Side-chain swaps in a minibinder against Anaerococcus CRP

The starting design is a 70-residue, three-helix minibinder that lies along a largely helical face of the cAMP-activated global transcriptional regulator CRP from Anaerococcus.

Target: MNLRQIPIFKNLSEKDLKILEEKIKIEEKIYEKGSYIFNQGEIKEDLYFLIEGSILVAKFDANGKRSIIQTFNQKAIFGEVYAYLKEPYDFSAYVQKKSKLIVIKEFRKLINETMPKSFLINYIDLISKKCLVLSQKNQITNQFTLRQKIGNYLLIEENDGKIILDQTREELADFLATTRPSLSRELSNMADENIIKIKGREIYILDMDLLKNLL

Starting binder: MDEEEFERLLRYLRQFLRPFRRLQSIGPNSDDYRRAQLRLMFYFFLIFRALRRFGNDGFGDIYREFFRLS

Folding the sequences together gives this model.
């Protein structure tokens, strides 16, 4: 089987591919129309690559009403999040017409235990791009103010109410998708409001409850 | 990349994947979606910084576009 036909392997070196080929558990599988690749509630360790066919991804509510999440009608990787987390599927994958798939077994083990490290980087690239596509599909823009983005950053990074910045204001502004002047102004406003105290590269949270309520 | 850095990246990956799972299954106009997006932005940043230290700067563009859409 040519692993390079699957996008997650396409740009790996020949050396790295040989290492993966010796560890990977992989098969081609045909699914008949009307079957399920997985059902809502199942835990599956497999990563799926659709070569040809049609797969309907749907969620069923408590009343049995079906909501269509996505349809795959061309080459696509799916199951990449659940195969790694090994958590129950929140939706089903229904085969709308005879479909040919590549199935990668024990995907979490492959990621966690596989040398080369370049494969992990490719997986991160895959999920990052899918996350971006989902955001674009949902057409949500500017749901968060700069203050909310700053507040979230501080609450995640704090240790006992203190944050030690290991990056410049320009780097942090880039991370928060803003400009350095806008970031500096908002930090100053939050300090003037006694939400935080800024001391060089250190930030102290003065009002933890206010920050939590921003979110 | 040494083993300590690899394990740290796997920890960030797990923390990224959970809110991403949430985003795939909930409506985009809910508070739960918004909270999951915020957690994604944070762990996306940690992953980006970790990969940048290894000379993998290409994820920065994906990250910035995600932030622009959030």
């Amino acid at each position: 089987m040519n692993l390079r036909q699957i996008p997650i392997f396409k740009n790996l070196s020949e050396k790295d591919l040989k290492i993966l080929e010796e560890k990977i558990k992989i098969e081609e599988k045909i699914y008949e129309k009307g079957s399920y690749i997985f059902n809502q509630g199942e835990i599956k360790e497999d990563l799926y690559f659709l070569i040809e066919g049609s797969i309907l991804v749907a969620k069923f509510d408590a009343n049995g009403k079906r909501s269509i999440i996505q349809t795959f009608n061309q080459k696509a990787i799916f199951g990449e999040v659940y195969a790694y987390l090994k958590e129950p599927y929140d939706f089903s994958a229904y085969v709308q017409k005879k479909s040919k798939l590549i199935v990668i077994k024990e995907f979490r083990k492959l990621i966690n235990e596989t040398m080369p490290k370049s494969f992990l980087i490719n997986y991160i690239d895959l999920i990052s791009k899918k996350c971006l596509v989902l955001s674009q599909k949902n057409q949500i823009t500017n749901q968060f103010t700069l203050r909310q983005k700053i507040g979230n950053y501080l609450l995640i990074e704090e240790n006992d109410g203190k944050i030690i910045l290991d990056q410049t204001r320009e780097e942090l502004a880039d991370f928060l998708a803003t400009t350095r002047p806008s970031l500096s102004r908002e930090l100053s406003n939050m300090a003037d409001e006694n939400i935080i105290k800024i001391k060089g590269r250190e930030i102290y949270i003065l009002d933890m409850d206010l920050l939590k309520n921003l979110l | 990349m040494d083993e300590e850095e690899f394990e740290r990246l796997l920890r960030y990956l797990r923390q990224f994947l959970r809110p991403f799972r949430r985003l795939q299954s909930i409506g985009p106009n809910s508070d739960d979606y918004r909270r999951a997006q915020l957690r994604l932005m944070f762990y996306f940043f940690l992953i980006f910084r970790a990969l940048r230290r290894f000379g993998n700067d290409g994820f920065g563009d994906i990250y910035r576009e995600f932030f622009r859409l959030s």

Binder helix 1 runs past the target's Leu120, Tyr123 and Ile127 toward Glu87 and Asp90. Helices 2 and 3 cover the target's Ile124 to Ser135 stretch and reach Phe144 and Phe175. All structures and changes in binding here are computed, and none has been checked by experiment. Each trial makes a pair of swaps in the parent sequence, meaning the best binder so far, and is compared with it.

Trial 1 makes E65M and L69K in helix 3, where Glu65 rests on the target's Leu132 and Leu69 on its Ser135 and Gln136. The variant underperforms badly in silico. Met65 still reaches Leu132, but Lys69 finds no lasting partner. Trading a fitted leucine for a flexible, charged chain may be the costlier change.

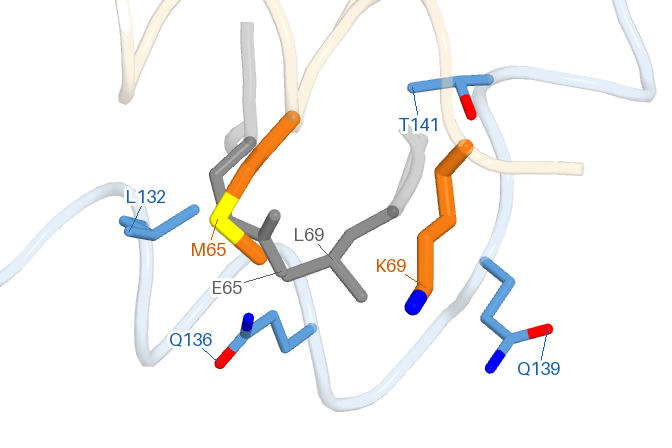
L69K and E65M near target Leu132 and Gln136, with the old binder laid onto the new pose; old side chains are gray, new ones orange and target residues blue. Here and below, any dashes link polar atoms that lie close in one sampled model; the text counts only contacts that most of the models share.

Trial 2 combines E3D and L13E in helix 1. Glu3 forms a salt bridge with the target's Lys117, and Leu13 sits against its Tyr84 and Tyr123. This is expected to be a much weaker binder, and it cannot be placed reliably on the target. A likely reason is that burying a carboxylate among aromatic rings strips it of water with little in return.

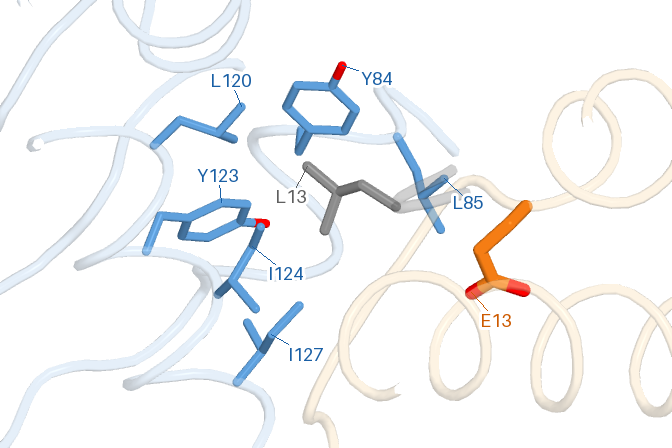
L13E near target Tyr84 and Tyr123, with the variant laid onto the parent's pose.

Trial 3 tries N29S and L40E. Asn29, in a loop, has no consistent target contact, while Leu40 in helix 2 touches the target's Cys131. In silico the pair underperforms by a wide margin, leaving the binding position uncertain. I suspect the charge placed in a nonpolar contact more than the loop swap.

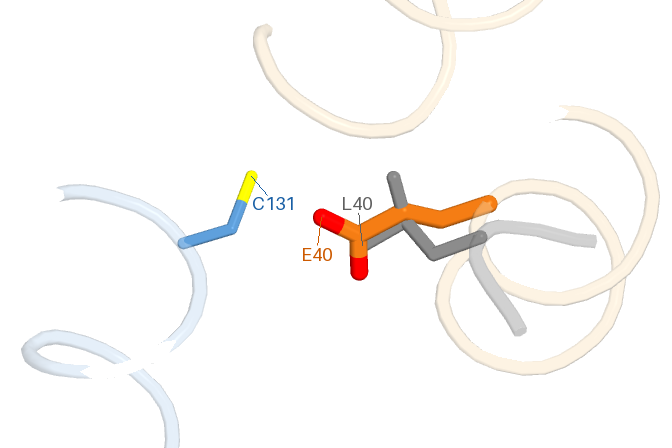
L40E beside target Cys131.

Trial 4 brings in R21A and Y63M. Arg21 in helix 1 lies on the target's Tyr82 and Leu85, forms salt bridges with Glu87 and Asp90, and hydrogen bonds to the Pro88 backbone. Tyr63 in helix 3 touches the target's Phe175 and hydrogen bonds to its backbone. The variant performs about level with the parent sequence in silico and is not kept. Ala21 retains only Tyr82, and Met63 loses its hold. Binder Ser25 gains a hydrogen bond to target Asp90, but the contacts do not really explain why so much can go at so little cost.

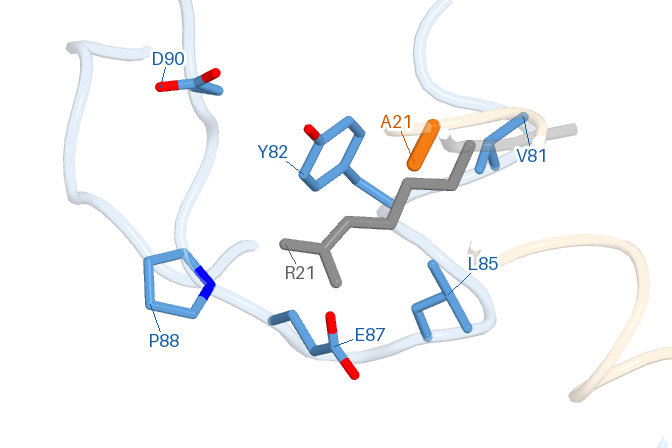
R21A with target Tyr82, Leu85, Glu87 and Asp90.

Trial 5 pairs L17Q with I47V. Leu17 in helix 1 nestles among the target's Val81, Tyr84, Leu85, Tyr123 and Ile127, and Ile47 in helix 2 meets its Ile124. A far weaker binder is expected, with no dependable pose. Glutamine's amide probably suits this greasy pocket poorly, and the shorter valine may add to the loss.

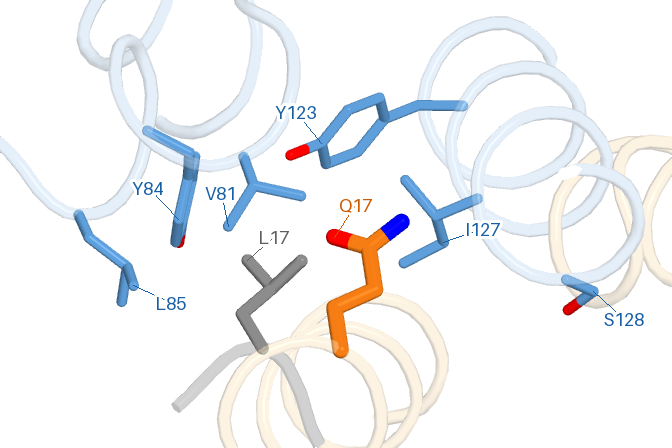
L17Q among target Val81, Tyr84, Leu85, Tyr123 and Ile127, with the variant laid onto the parent's pose.

Trial 6 makes R18K and R68P. Arg18 in helix 1 lies on the target's Leu85 and forms a salt bridge with Glu87, while Arg68 in helix 3 only grazes its Asn142. The result underperforms in silico. Lys18 keeps the charge but only brushes those partners, and Pro68 skims the target's Lys149 and Ala177. The lost bridge could be responsible, as could proline's tendency to disrupt a helix.

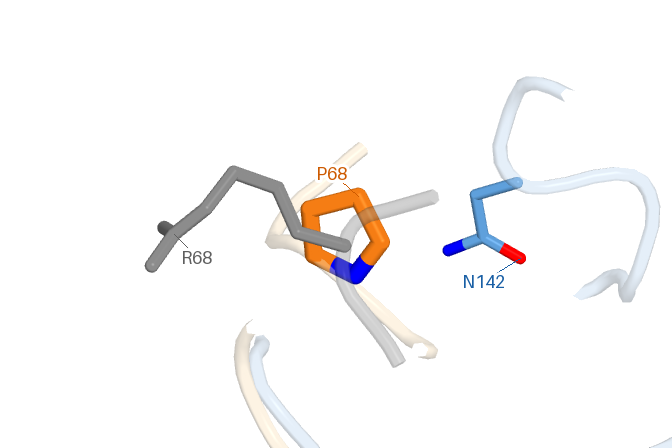
R68P near target Asn142.

Trial 7 changes two loop residues with M1L and P28N. Met1 touches the target's Lys117, and Pro28 its Asn138. This variant is expected to be a much weaker binder. Both contacts survive, and Asn28 even adds a hydrogen bond to Asn138, so the contacts offer little explanation. Proline's rigidity may help set the turn into helix 2.

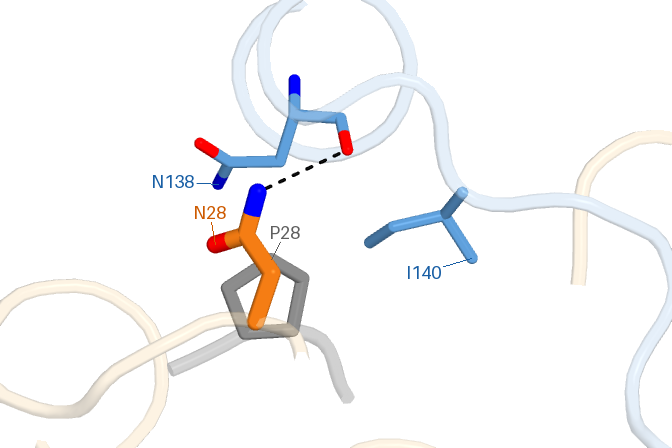
P28N near target Asn138 and Ile140.

Trial 8 tests L9I and R34V. Leu9 in helix 1 sits on the target's Leu120 and Ile124. Arg34 in helix 2 lies against the target's Phe144 and hydrogen bonds to the backbone of its Leu215. The pair underperforms in silico. Ile9 makes only glancing contact, and Val34 keeps Phe144 but loses the hydrogen bond. Both new residues branch close to the backbone, which may cost reach and helix stability.

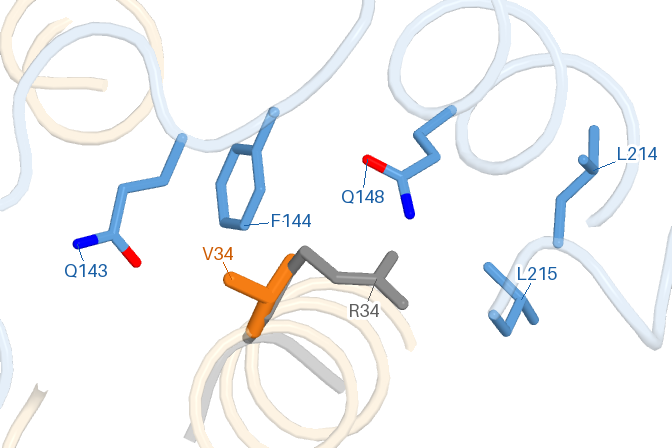
R34V near target Phe144 and Leu215.

Trial 9 combines F20L and L38Y. Phe20 in helix 1 spans the target's Val81, Lys130, Cys131 and Leu134. Leu38 in helix 2 meets the target's Phe144, Asn152 and Leu215, with a backbone hydrogen bond to Asn152. The expectation is a weaker binder. Leu20 holds only Val81 and Cys131, and Tyr38 only Leu215, so poorer packing at either site could be the cause.

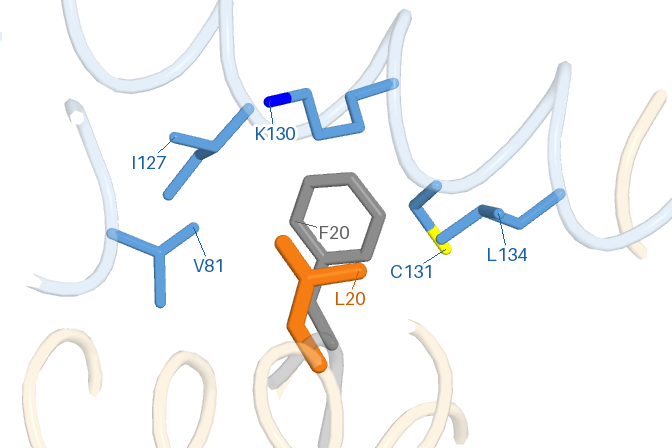
F20L with target Val81, Lys130, Cys131 and Leu134.

Trial 10 makes F6N and E65Y. Phe6 in helix 1 covers the target's Lys117 and Leu120, and Glu65 touches its Leu132. The variant underperforms severely in silico and has no trustworthy placement. Small, polar asparagine probably cannot replace the ring's nonpolar surface, though the bulky tyrosine may contribute.

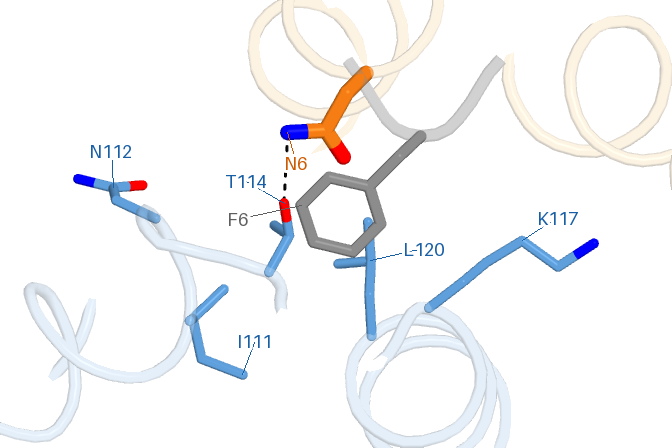
F6N near target Lys117 and Leu120.

Trial 11 tries Q37Y and F66L. Gln37 in helix 2 touches the target's Phe144, and Phe66 in helix 3 covers its Cys131, Leu132 and Ser135. The variant outperforms in silico and becomes the parent sequence. Tyr37 hydrogen bonds to the target's Ser135 and lies against Ile140, Thr141 and Phe144, while Leu66 keeps Leu132. The smaller leucine may make room for the tyrosine near Ser135, but neither swap is tested alone.

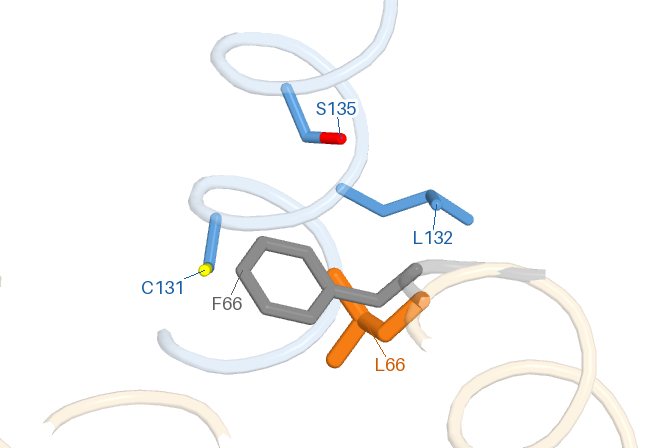
F66L with target Cys131, Leu132 and Ser135.

Trial 12 pairs E65M with S70M. In the current parent sequence, Glu65 touches the target's Leu132 and hydrogen bonds to its Gln136, while the terminal Ser70 hardly reaches its Asn142. This is expected to be a stronger binder, and both swaps carry forward. Met65 stays on Leu132, and Met70 settles against the target's Phe144 and Lys149, plausibly giving the tail a nonpolar anchor. The result also points toward L69K as the trouble in trial 1, although the backgrounds differ.

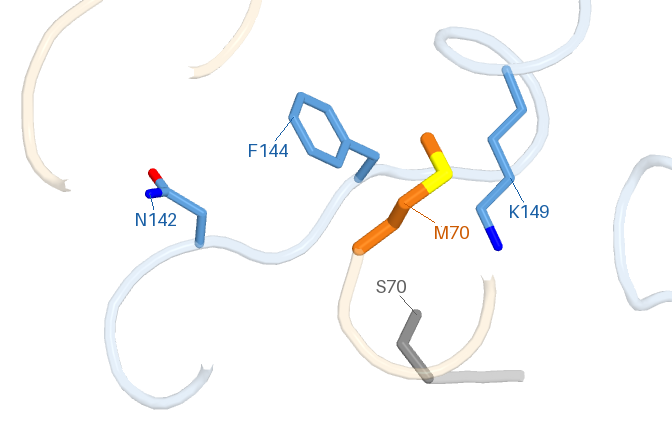
S70M near target Phe144 and Lys149, with the old binder laid onto the new pose.

Trial 13 makes R14E and L38F. Arg14 in helix 1 sits near the target's like-charged Arg108, and Leu38 touches its Phe144 and Leu215. In silico the variant roughly matches the parent sequence, which stays. Glu14 forms a salt bridge with Arg108, and Phe38 spreads across the target's Phe144, Lys149, Asn152, Tyr153, Ile156 and Phe175. These apparent gains leave the flat result unexplained.

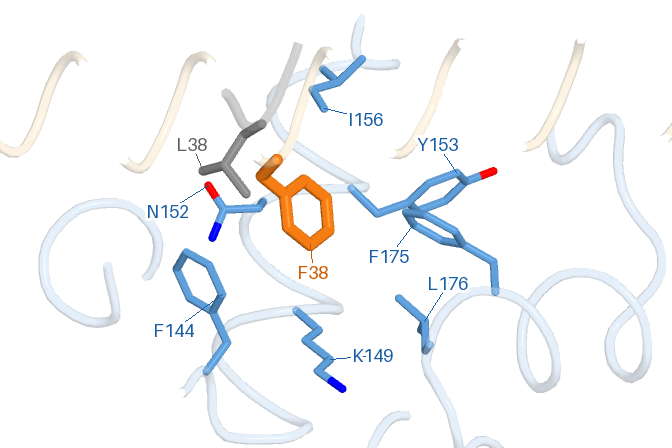
L38F among target Phe144, Tyr153, Ile156 and Phe175.

Trial 14 combines R14E with S25R. Arg14 again faces the target's Arg108, while Ser25 in helix 1 touches its Asp90 and makes a backbone hydrogen bond to its Lys59. The variant is expected to bind about as well as the parent sequence and is not kept. Glu14 pairs with Arg108, and Arg25 keeps the old contacts while adding a salt bridge to Asp90. Such bridges may gain little because water competes for the charges.

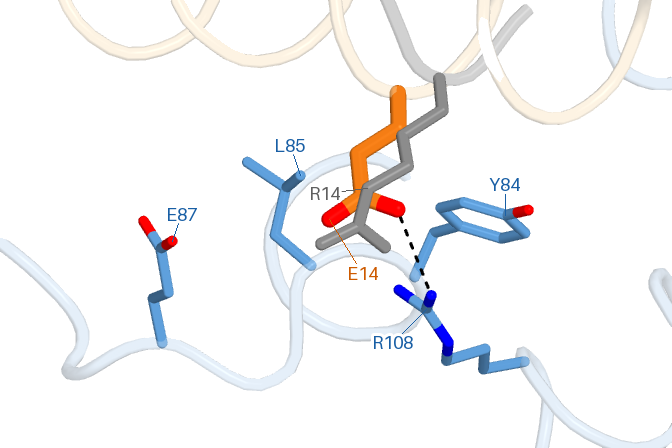
R14E near target Arg108.

Trial 15 tests R18Q and F42I. Arg18 lies on the target's Leu85 and pairs with its Glu87, and Phe42 in helix 2 rests on its Ile156. The variant underperforms heavily in silico. Gln18 keeps Leu85 but loses the salt bridge. Ile42 touches the target's Asn152, Tyr153, Ile156 and Phe175, yet binder Met70 slips off target Phe144. Both replacements of Arg18 lose the Glu87 bridge and appear in weaker predicted variants, which suggests a role for it without proving one.

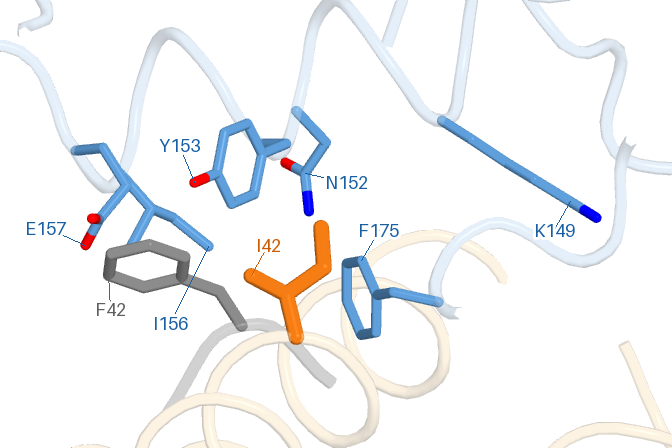
F42I near target Asn152, Tyr153, Ile156 and Phe175.

The best design overall comes from trial 12 and carries Q37Y, E65M, F66L and S70M. It far outperforms the starting design in silico, with a confidently predicted interface. Tyr37 shows no steady target contact in this final model, so its role remains uncertain.

Final binder: MDEEEFERLLRYLRQFLRPFRRLQSIGPNSDDYRRAYLRLMFYFFLIFRALRRFGNDGFGDIYRMLFRLM

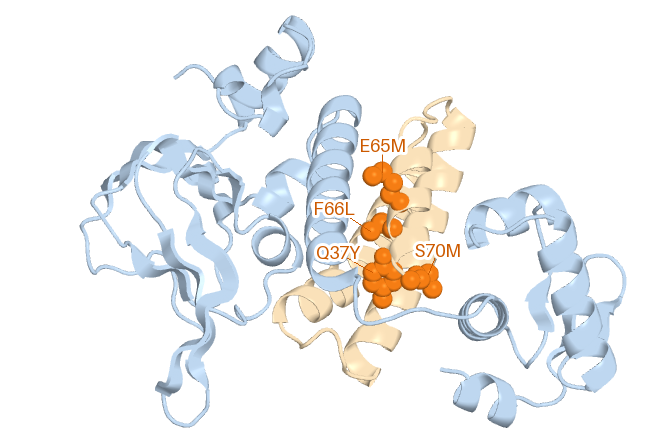
The final complex, with the target pale blue, the binder pale orange and side chains that differ from the start as orange spheres.

Since the swaps come in pairs, advice on single positions is inference. The predictions favor a nonpolar face on binder helix 1, with Phe6, Leu9, Leu13, Leu17 and Phe20 covering the target's Val81, Tyr84, Leu85, Leu120, Tyr123, Ile124 and Ile127, and binder Leu40 meeting target Cys131. They favor keeping binder Arg18 opposite target Glu87 and proline at binder position 28. Toward the binder's C terminus, they favor flexible hydrophobic side chains: Met65 and Leu66 on target Leu132, Leu69 by target Ser135 and Gln136, and Met70 on target Phe144, with Tyr37 accompanying Leu66. Extra salt bridges at binder positions 14 and 25 bring no clear predicted benefit. Above all, the predictions argue against polar or charged residues at binder positions 6, 13, 17, 40 and 69.